Side-chain substitutions in a minibinder against a stress-response A/B barrel protein

The target is a bacterial stress-response A/B barrel domain-containing protein.

Target sequence: MSGHIAKLSHQVFFWLKNPDSAEDLEQLLAGIRSLSAIETVRGMHVGVPAATEQRPVIDNSYSASELLFFDSIEDQNTYQNHPLHEQFIAEYSHLWSKVMVFDSISRATENEFGL

Starting minibinder sequence: SEENLIERLKKAGEEVLKIMDEEQKENFRKVLALFLEAVENGDKEALKNQEGTKAAVERIAKKLGLSEKDSIKMQYEMLSVVGRVFGPPFRFFI

Structure prediction before any mutation:
């Protein structure tokens, strides 16, 4: 249970233009999954809003979520400038109307769970 | 110089073209040529910022009759071109 924690988490939430379109969702999810081929990506979670208990603090209005882990800000910069990431945006950006990005730097200690 | 700038943009455009899917290359060649023509003809807004570049490409895409999907794709492909020349102000991050 020794913790190794990636230094940086990169989290993106996407709102589809057509949120009821299963086809559009499948395409977006496939596009997000393709980003795992970029060598600096240490970990990836791709998802949709979970059917957990409804609470006022939960924002489940997004269509898809992306969570990536990097070892450094430099590694995220490499990811952001990678041809595969550029192609992802060019190919899929017509699907969404809004994105929100949250980048966090780790404040974890060595005894915490990591990815 | 402006001649040096156009040459650098053209070179960057050829780099983007090489990694592009074959079915999109013809559209991109047309967009790139008209974008460079606009820059040569004094469209200062085309290279001012990301929004300016996107707007210039959107106008070109409309003239070419491209779909909304293809217009948006060409806008981001051109930001990739401009970003290779000018760096961070033109890179898009998600």
């Amino acid at each position: 249970m020794s913790g190794h924690i990636a230094k940086l988490s990169h989290q993106v939430f996407f709102w589809l233009k057509n949120p009821d379109s299963a086809e559009d969702l499948e395409q977006l999810l496939a596009g997000i999954r393709s980003l795992s081929a970029i060598e600096t990506v240490r970990g990836m979670h791709v998802g949709v809003p979970a059917a957990t208990e409804q609470r006022p603090v939960i924002d489940n209005s997004y269509s898809a979520s992306e969570l990536l882990f990097f070892d450094s800000i430099e590694d995220q910069n490499t990811y952001q400038n990678h041809p595969l990431h550029e192609q992802f945006i060019a190919e899929y950006s017509h699907l969404w109307s809004k994105v929100m990005v949250f980048d966090s730097i780790s404040r974890a200690t060595e005894n915490e769970f990591g990815l | 110089s402006e001649e040096n700038l156009i040459e650098r943009l053209k070179k960057a455009g050829e780099e983007v073209l090489k990694i592009m899917d074959e079915e999109q290359k013809e559209n991109f060649r047309k967009v790139l040529a008209l974008f460079l023509e606009a820059v040569e003809n004094g469209d200062k807004e085309a290279l001012k910022n990301q929004e300016g570049t996107k707007a210039a490409v959107e106008r070109i895409a409309k003239k070419l009759g491209l779909s909304e999907k293809d217009s948006i794709k060409m806008q981001y492909e051109m930001l990739s071109v401009v970003g290779r020349v000018f760096g961070p102000p033109f890179r898009f991050f998600i």

All structures here are computed models, and the binding outcomes are predicted from them, not measured.

1. K73G/R91A removes two positive side chains from the binder, in helix 5 and a loop. The starting design, our first baseline, has no reliably modelled placement on the target, so their contacts are unknown. Predicted affinity decreases. The variant cannot be placed reliably either, which leaves the cause open.

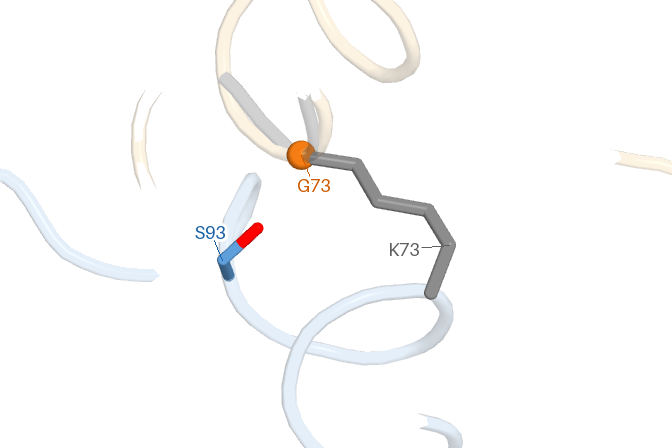
K73G near target Ser93, with the old binder overlaid on the new pose; the old side chain is gray, the new one orange and the target blue. Each close-up shows one of several predicted models, with close polar atoms joined by dashes; some don't hold up in repeat predictions, and the text doesn't count them.

2. S80K/I94L puts a lysine in binder helix 5 and reshapes the last side chain of the binder. Neither original residue has known partners. Computed binding goes down, and the docking remains too uncertain to explain why.

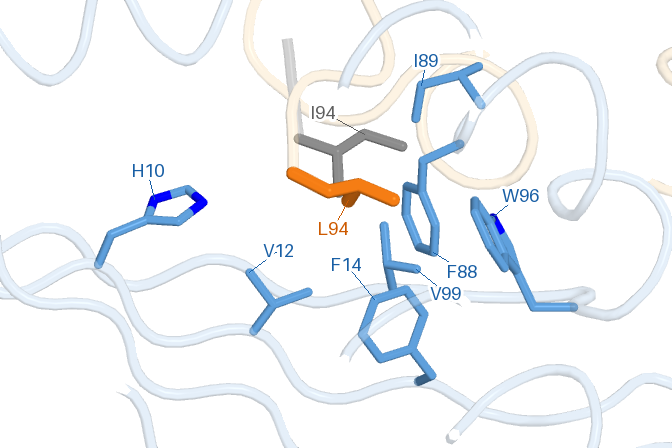
I94L among target residues including Val12, Phe14, Ile89 and Trp96.

3. K69Q/R91H trades a helix 5 lysine and a loop arginine, both without assignable contacts, for largely neutral side chains. This variant is expected to be a weaker binder. Again, there is no dependable complex to interpret.

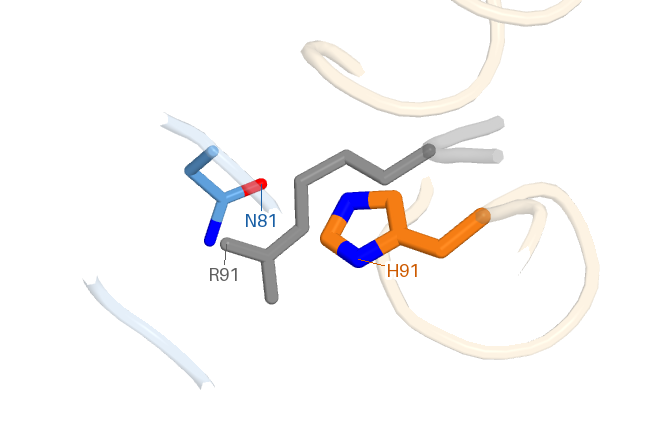
R91H beside target Asn81.

4. Y76R/R91K replaces an aromatic ring in helix 5 with a positive charge and keeps the charge at loop position 91. What the old residues touch is unresolved. The pair is inferior by the score, with no trustworthy geometry to suggest a reason, and the starting design remains the baseline.

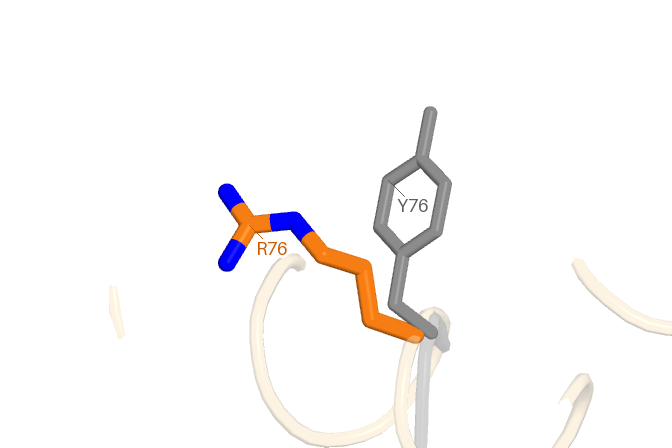
Y76R, with the old binder overlaid on the new pose and no target residue near enough to draw.

5. D21P/S80A changes a loop aspartate and a helix 5 serine, neither with established contacts. Predicted affinity increases, and this variant becomes the baseline. The binder now has a credible placement, with Pro21 grazing target Gln87 and Glu91, and Ala80 just reaching target Glu86. Proline may stiffen the loop while removing a negative charge near an acidic target helix, and alanine favors helical structure more than serine does. Either substitution could be responsible.

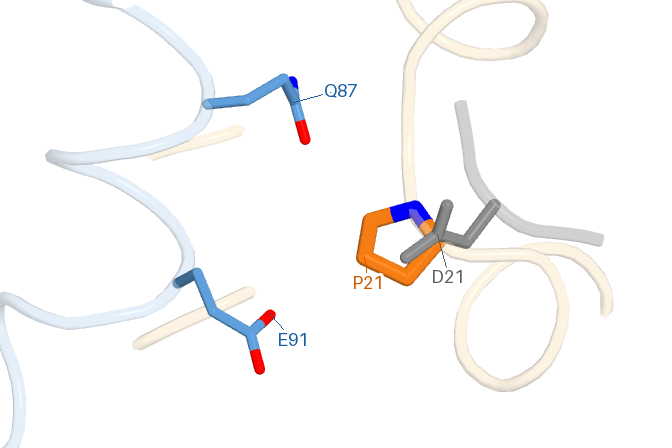
D21P next to target Gln87 and Glu91.

6. R91S shortens a binder loop arginine that lies against target Asn81, hydrogen bonds to it and forms a salt bridge with target Glu86. The substitution is predicted to diminish binding. The placement becomes uncertain again, plausibly because a short, neutral serine supplies neither the reach nor the charge of arginine.

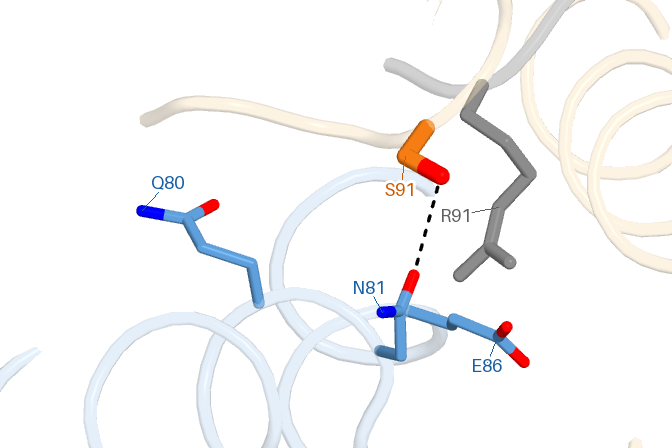
R91S with target Gln80, Asn81 and Glu86.

7. R84M alters the helix 5 arginine that also forms a salt bridge with target Glu86. Computed binding goes down sharply, and the model no longer settles on a binding mode. Methionine is long and flexible but uncharged, which suggests that charge pairing is what matters here.

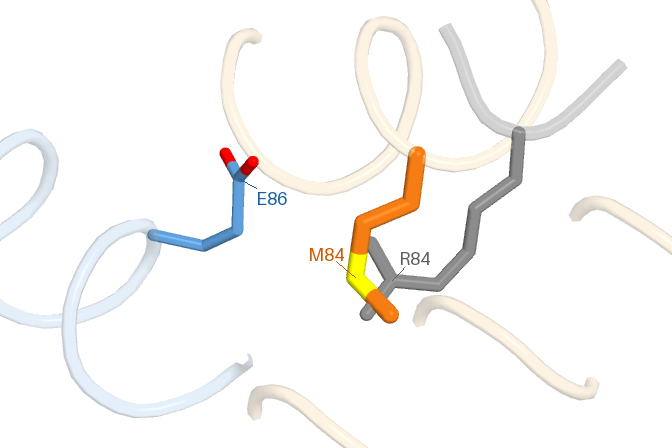
R84M opposite target Glu86.

8. E77Y replaces a helix 5 glutamate that hydrogen bonds to target Gln87 and rests on target Ala90. Predicted affinity increases greatly, and Tyr77 joins the baseline. The tyrosine covers target Ala90 and Glu91 and hydrogen bonds to the latter. Nearby, binder Ile19 exchanges its packing against target Gln87 for a backbone hydrogen bond, and binder Pro21 settles onto target Gln87 and Glu91. A broad, neutral ring that can donate a hydrogen bond probably suits this acidic helix better than another carboxylate.

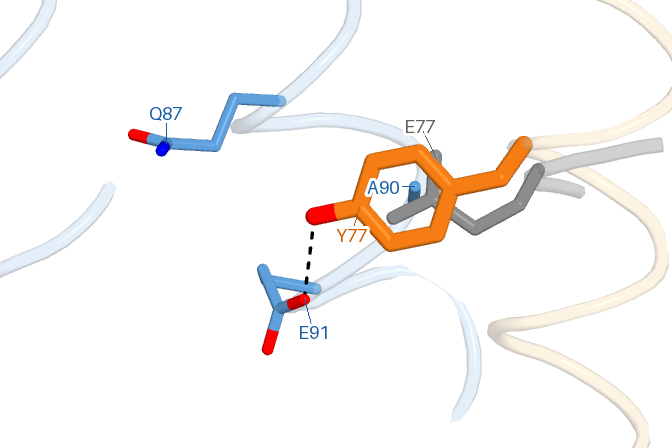
E77Y alongside target Gln87, Ala90 and Glu91.

9. I19T/I94T makes two binder isoleucines smaller and more polar. Ile19, in helix 1, contacts target Pro83 and Glu86, and its backbone hydrogen bonds to Gln87. The terminal Ile94 nestles against target Val12, Phe14 and Ile89, with backbone hydrogen bonds to His10, Gln80 and His85. The variant is expected to be a weaker binder. Thr19 retains only target Pro83, while Thr94 keeps the backbone bonds but loses the hydrophobic packing. Reduced nonpolar contact at either site could account for the decline.

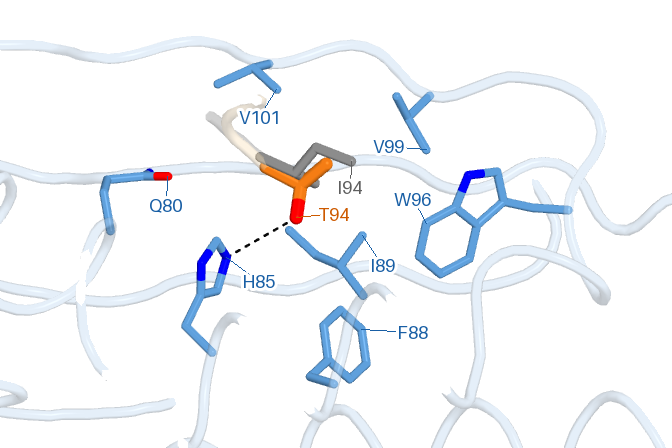
I94T amid target residues including Gln80, His85, Ile89 and Trp96.

10. I72N puts an amide in place of a helix 5 isoleucine that leans on target Ser93 and His94. Computed binding is essentially unchanged, so the baseline keeps isoleucine. Asn72 still touches target His94 and now hydrogen bonds to Ser93, perhaps an even trade for the packing it gives up.

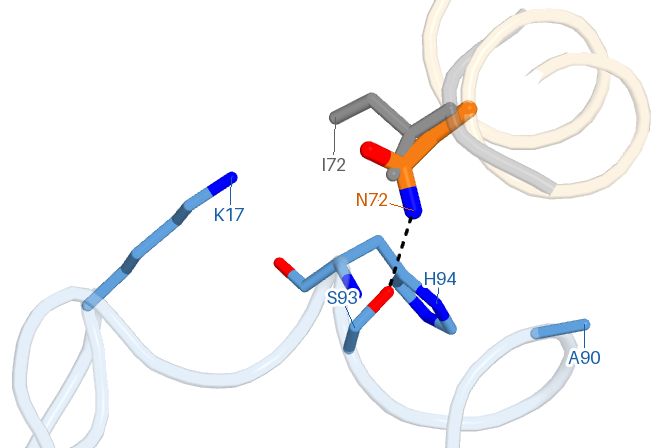
I72N near target Lys17, Ala90, Ser93 and His94.

11. I94W enlarges the binder's terminal side chain, which sits against target Val12, Phe14 and Ile89. Predicted affinity decreases. Tryptophan contacts target Ile89, Trp96 and Val99, but of the backbone hydrogen bonds only that to His85 survives, and binder Phe93 loses its contact with target Gln80. The ring seems too bulky to fit without displacing the end of the chain.

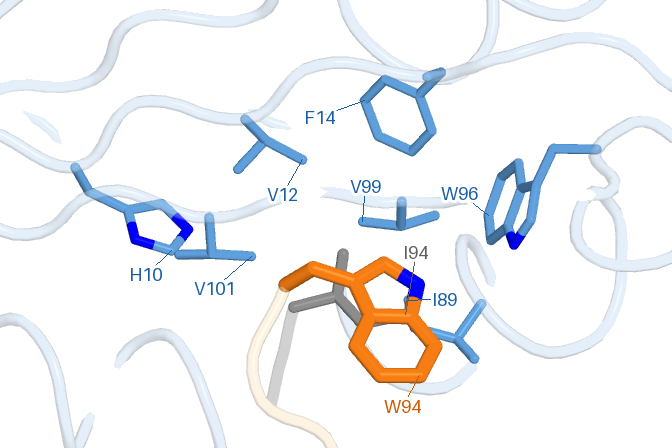
I94W surrounded by target residues including Phe14, Ile89, Trp96 and Val99.

12. I19G/R84W removes the helix 1 side chain lying on target Pro83 and Glu86, and replaces the arginine paired with that same glutamate. The result is far inferior by the score, and its contacts cannot be read with confidence. Loss of the salt bridge would agree with R84M, although glycine may also cost packing and loosen helix 1.

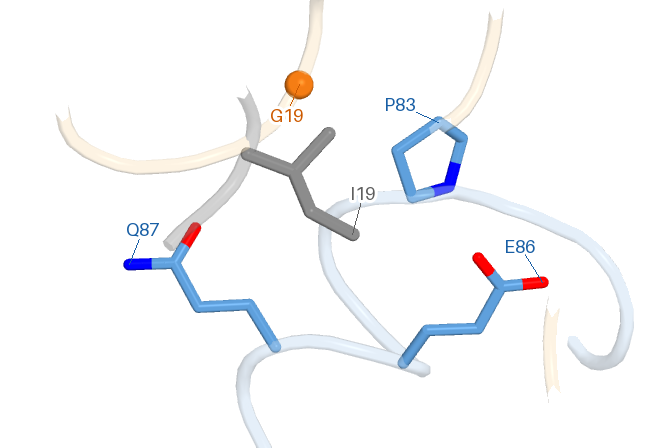
I19G beside target Pro83, Glu86 and Gln87.

13. K69M/I94Q changes a helix 5 lysine resting on target His94, along with the isoleucine in the hydrophobic pocket around target Phe14. Computed binding goes down steeply, and no well-defined complex emerges. A polar amide probably fits that pocket poorly, in keeping with the packing lost by threonine, but K69M may share the responsibility.

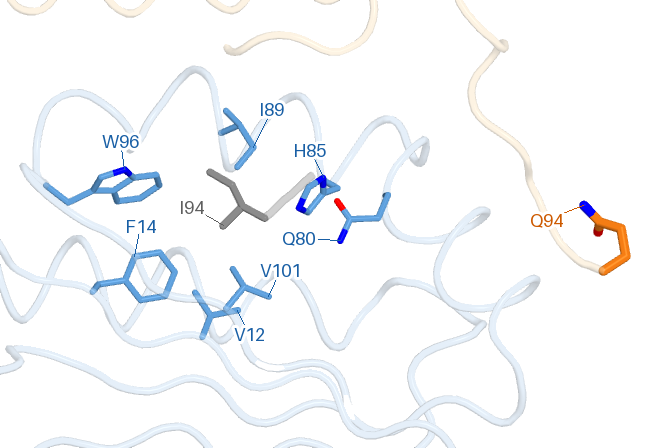
I94Q with target residues including Val12, Phe14, His85 and Ile89.

14. F93L takes the aromatic ring from a binder loop residue that lies against target Gln80. Predicted affinity holds about level, and the baseline stays. Leucine makes the same contact, so this packing apparently does not require a ring.

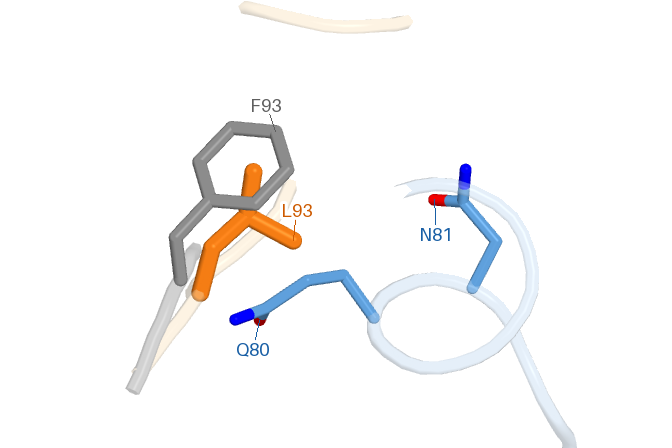
F93L next to target Gln80 and Asn81.

15. F93I replaces the same phenylalanine on target Gln80 with a side chain that branches closer to the backbone. The variant is expected to bind about as well as the baseline and is not kept. Isoleucine also reaches target Gln80, suggesting that the contact tolerates several nonpolar shapes.

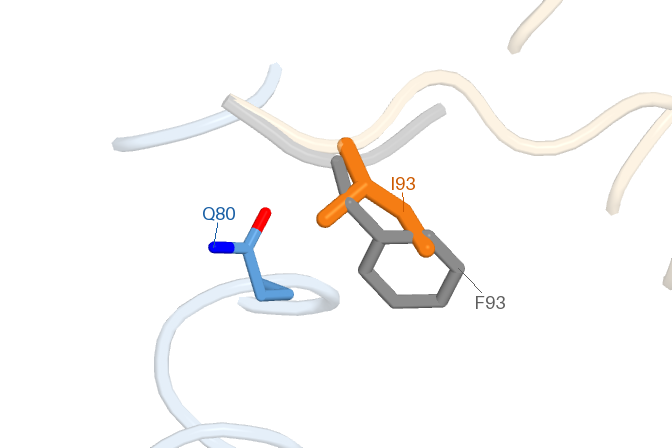
F93I against target Gln80.

16. F92Y/F93L alters neighboring binder loop residues that touch target Ile89 and Gln80, respectively. Computed binding barely moves, leaving the baseline in place. Both contacts persist, and the added hydroxyl of Tyr92 finds no hydrogen bond partner on the target, which may be why little changes.

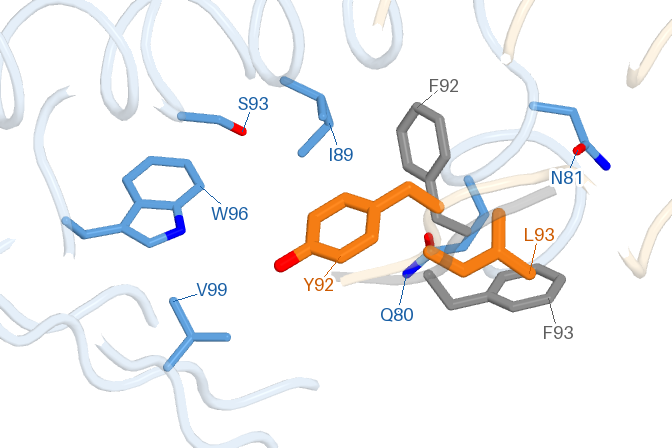
F92Y/F93L near target residues including Gln80, Ile89 and Trp96.

17. F92V/F93Y shrinks the binder phenylalanine on target Ile89 and adds a hydroxyl to the one on target Gln80. The pair is predicted to boost binding and is carried into the baseline. Both contacts remain, Tyr93 gains hydrogen bonds to target Gln76 and Asp103, and binder Ile94 picks up contact with target Val99. The new bonds are an appealing explanation, since phenylalanine, leucine and isoleucine side chains cannot make them. Neither substitution is tested alone, however, so Val92 may contribute too.

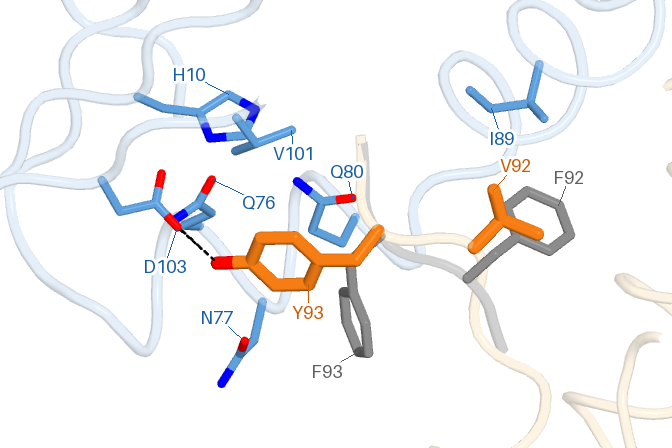
F92V/F93Y among target residues including Gln76, Gln80, Ile89 and Asp103.

18. P21S/Y76S puts serines in place of the loop proline touching target Glu91 and the helix 5 tyrosine spanning target Ile89, Ala90 and Ser93. Predicted affinity decreases. Ser21 only brushes target Glu91, while Ser76 still contacts target Ile89 and Ala90 and hydrogen bonds to Ser93. Elsewhere, binder Gln24 loses its hydrogen bond and packing with target Glu91, and binder Ile72 comes away from target Ser93. The rigid proline, the large ring or both may help hold these neighbors in position.

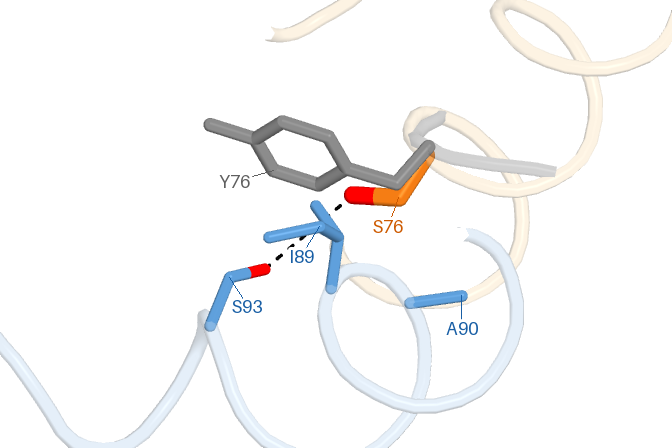
Y76S facing target Ile89, Ala90 and Ser93.

The best design overall is variant 17, which carries D21P/E77Y/S80A/F92V/F93Y. It is expected to be a much stronger binder than the starting design, and its interface is modelled with confidence.

Final sequence: SEENLIERLKKAGEEVLKIMPEEQKENFRKVLALFLEAVENGDKEALKNQEGTKAAVERIAKKLGLSEKDSIKMQYYMLAVVGRVFGPPFRVYI

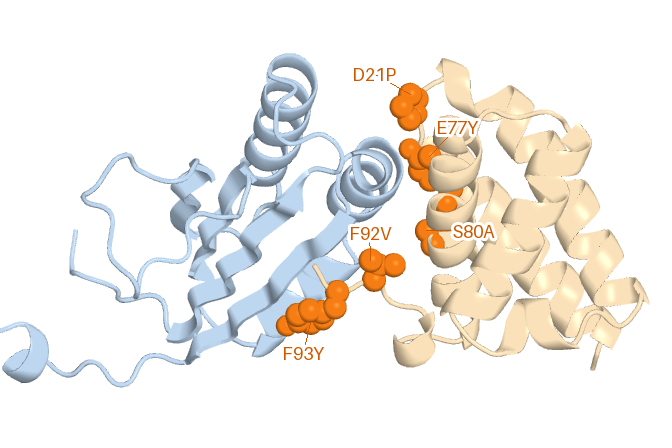
The whole final complex, with the target pale blue, the binder pale orange and side chains that differ from the start as orange spheres.

Against this target, the predictions favor a binder that complements the acidic helix bearing Glu86 and Glu91. On the binder, that means Arg84 for a salt bridge to target Glu86, Tyr76 and Tyr77 for broad contact around target Ala90, and Arg91 reaching target Asn81. Binder Ile19, Pro21 and a small Ala80 accompany these, while Gln24 and Lys73 engage target Glu91, though their individual contributions are not isolated.

The predictions also favor a binder tail that fits the pocket between the target's helix and strands. Position 94 does best with isoleucine, which packs among target Phe14, Ile89, Trp96 and Val99 while its backbone stays hydrogen bonded. Beside it, the preferred pair is a compact Val92 and a hydrogen-bonding Tyr93. The changes to avoid, by these predictions, are removing the arginine at binder position 84 or 91, restoring glutamate at 77, reducing 21 and 76 together to serine, and placing a very bulky or, probably, a polar side chain at 94.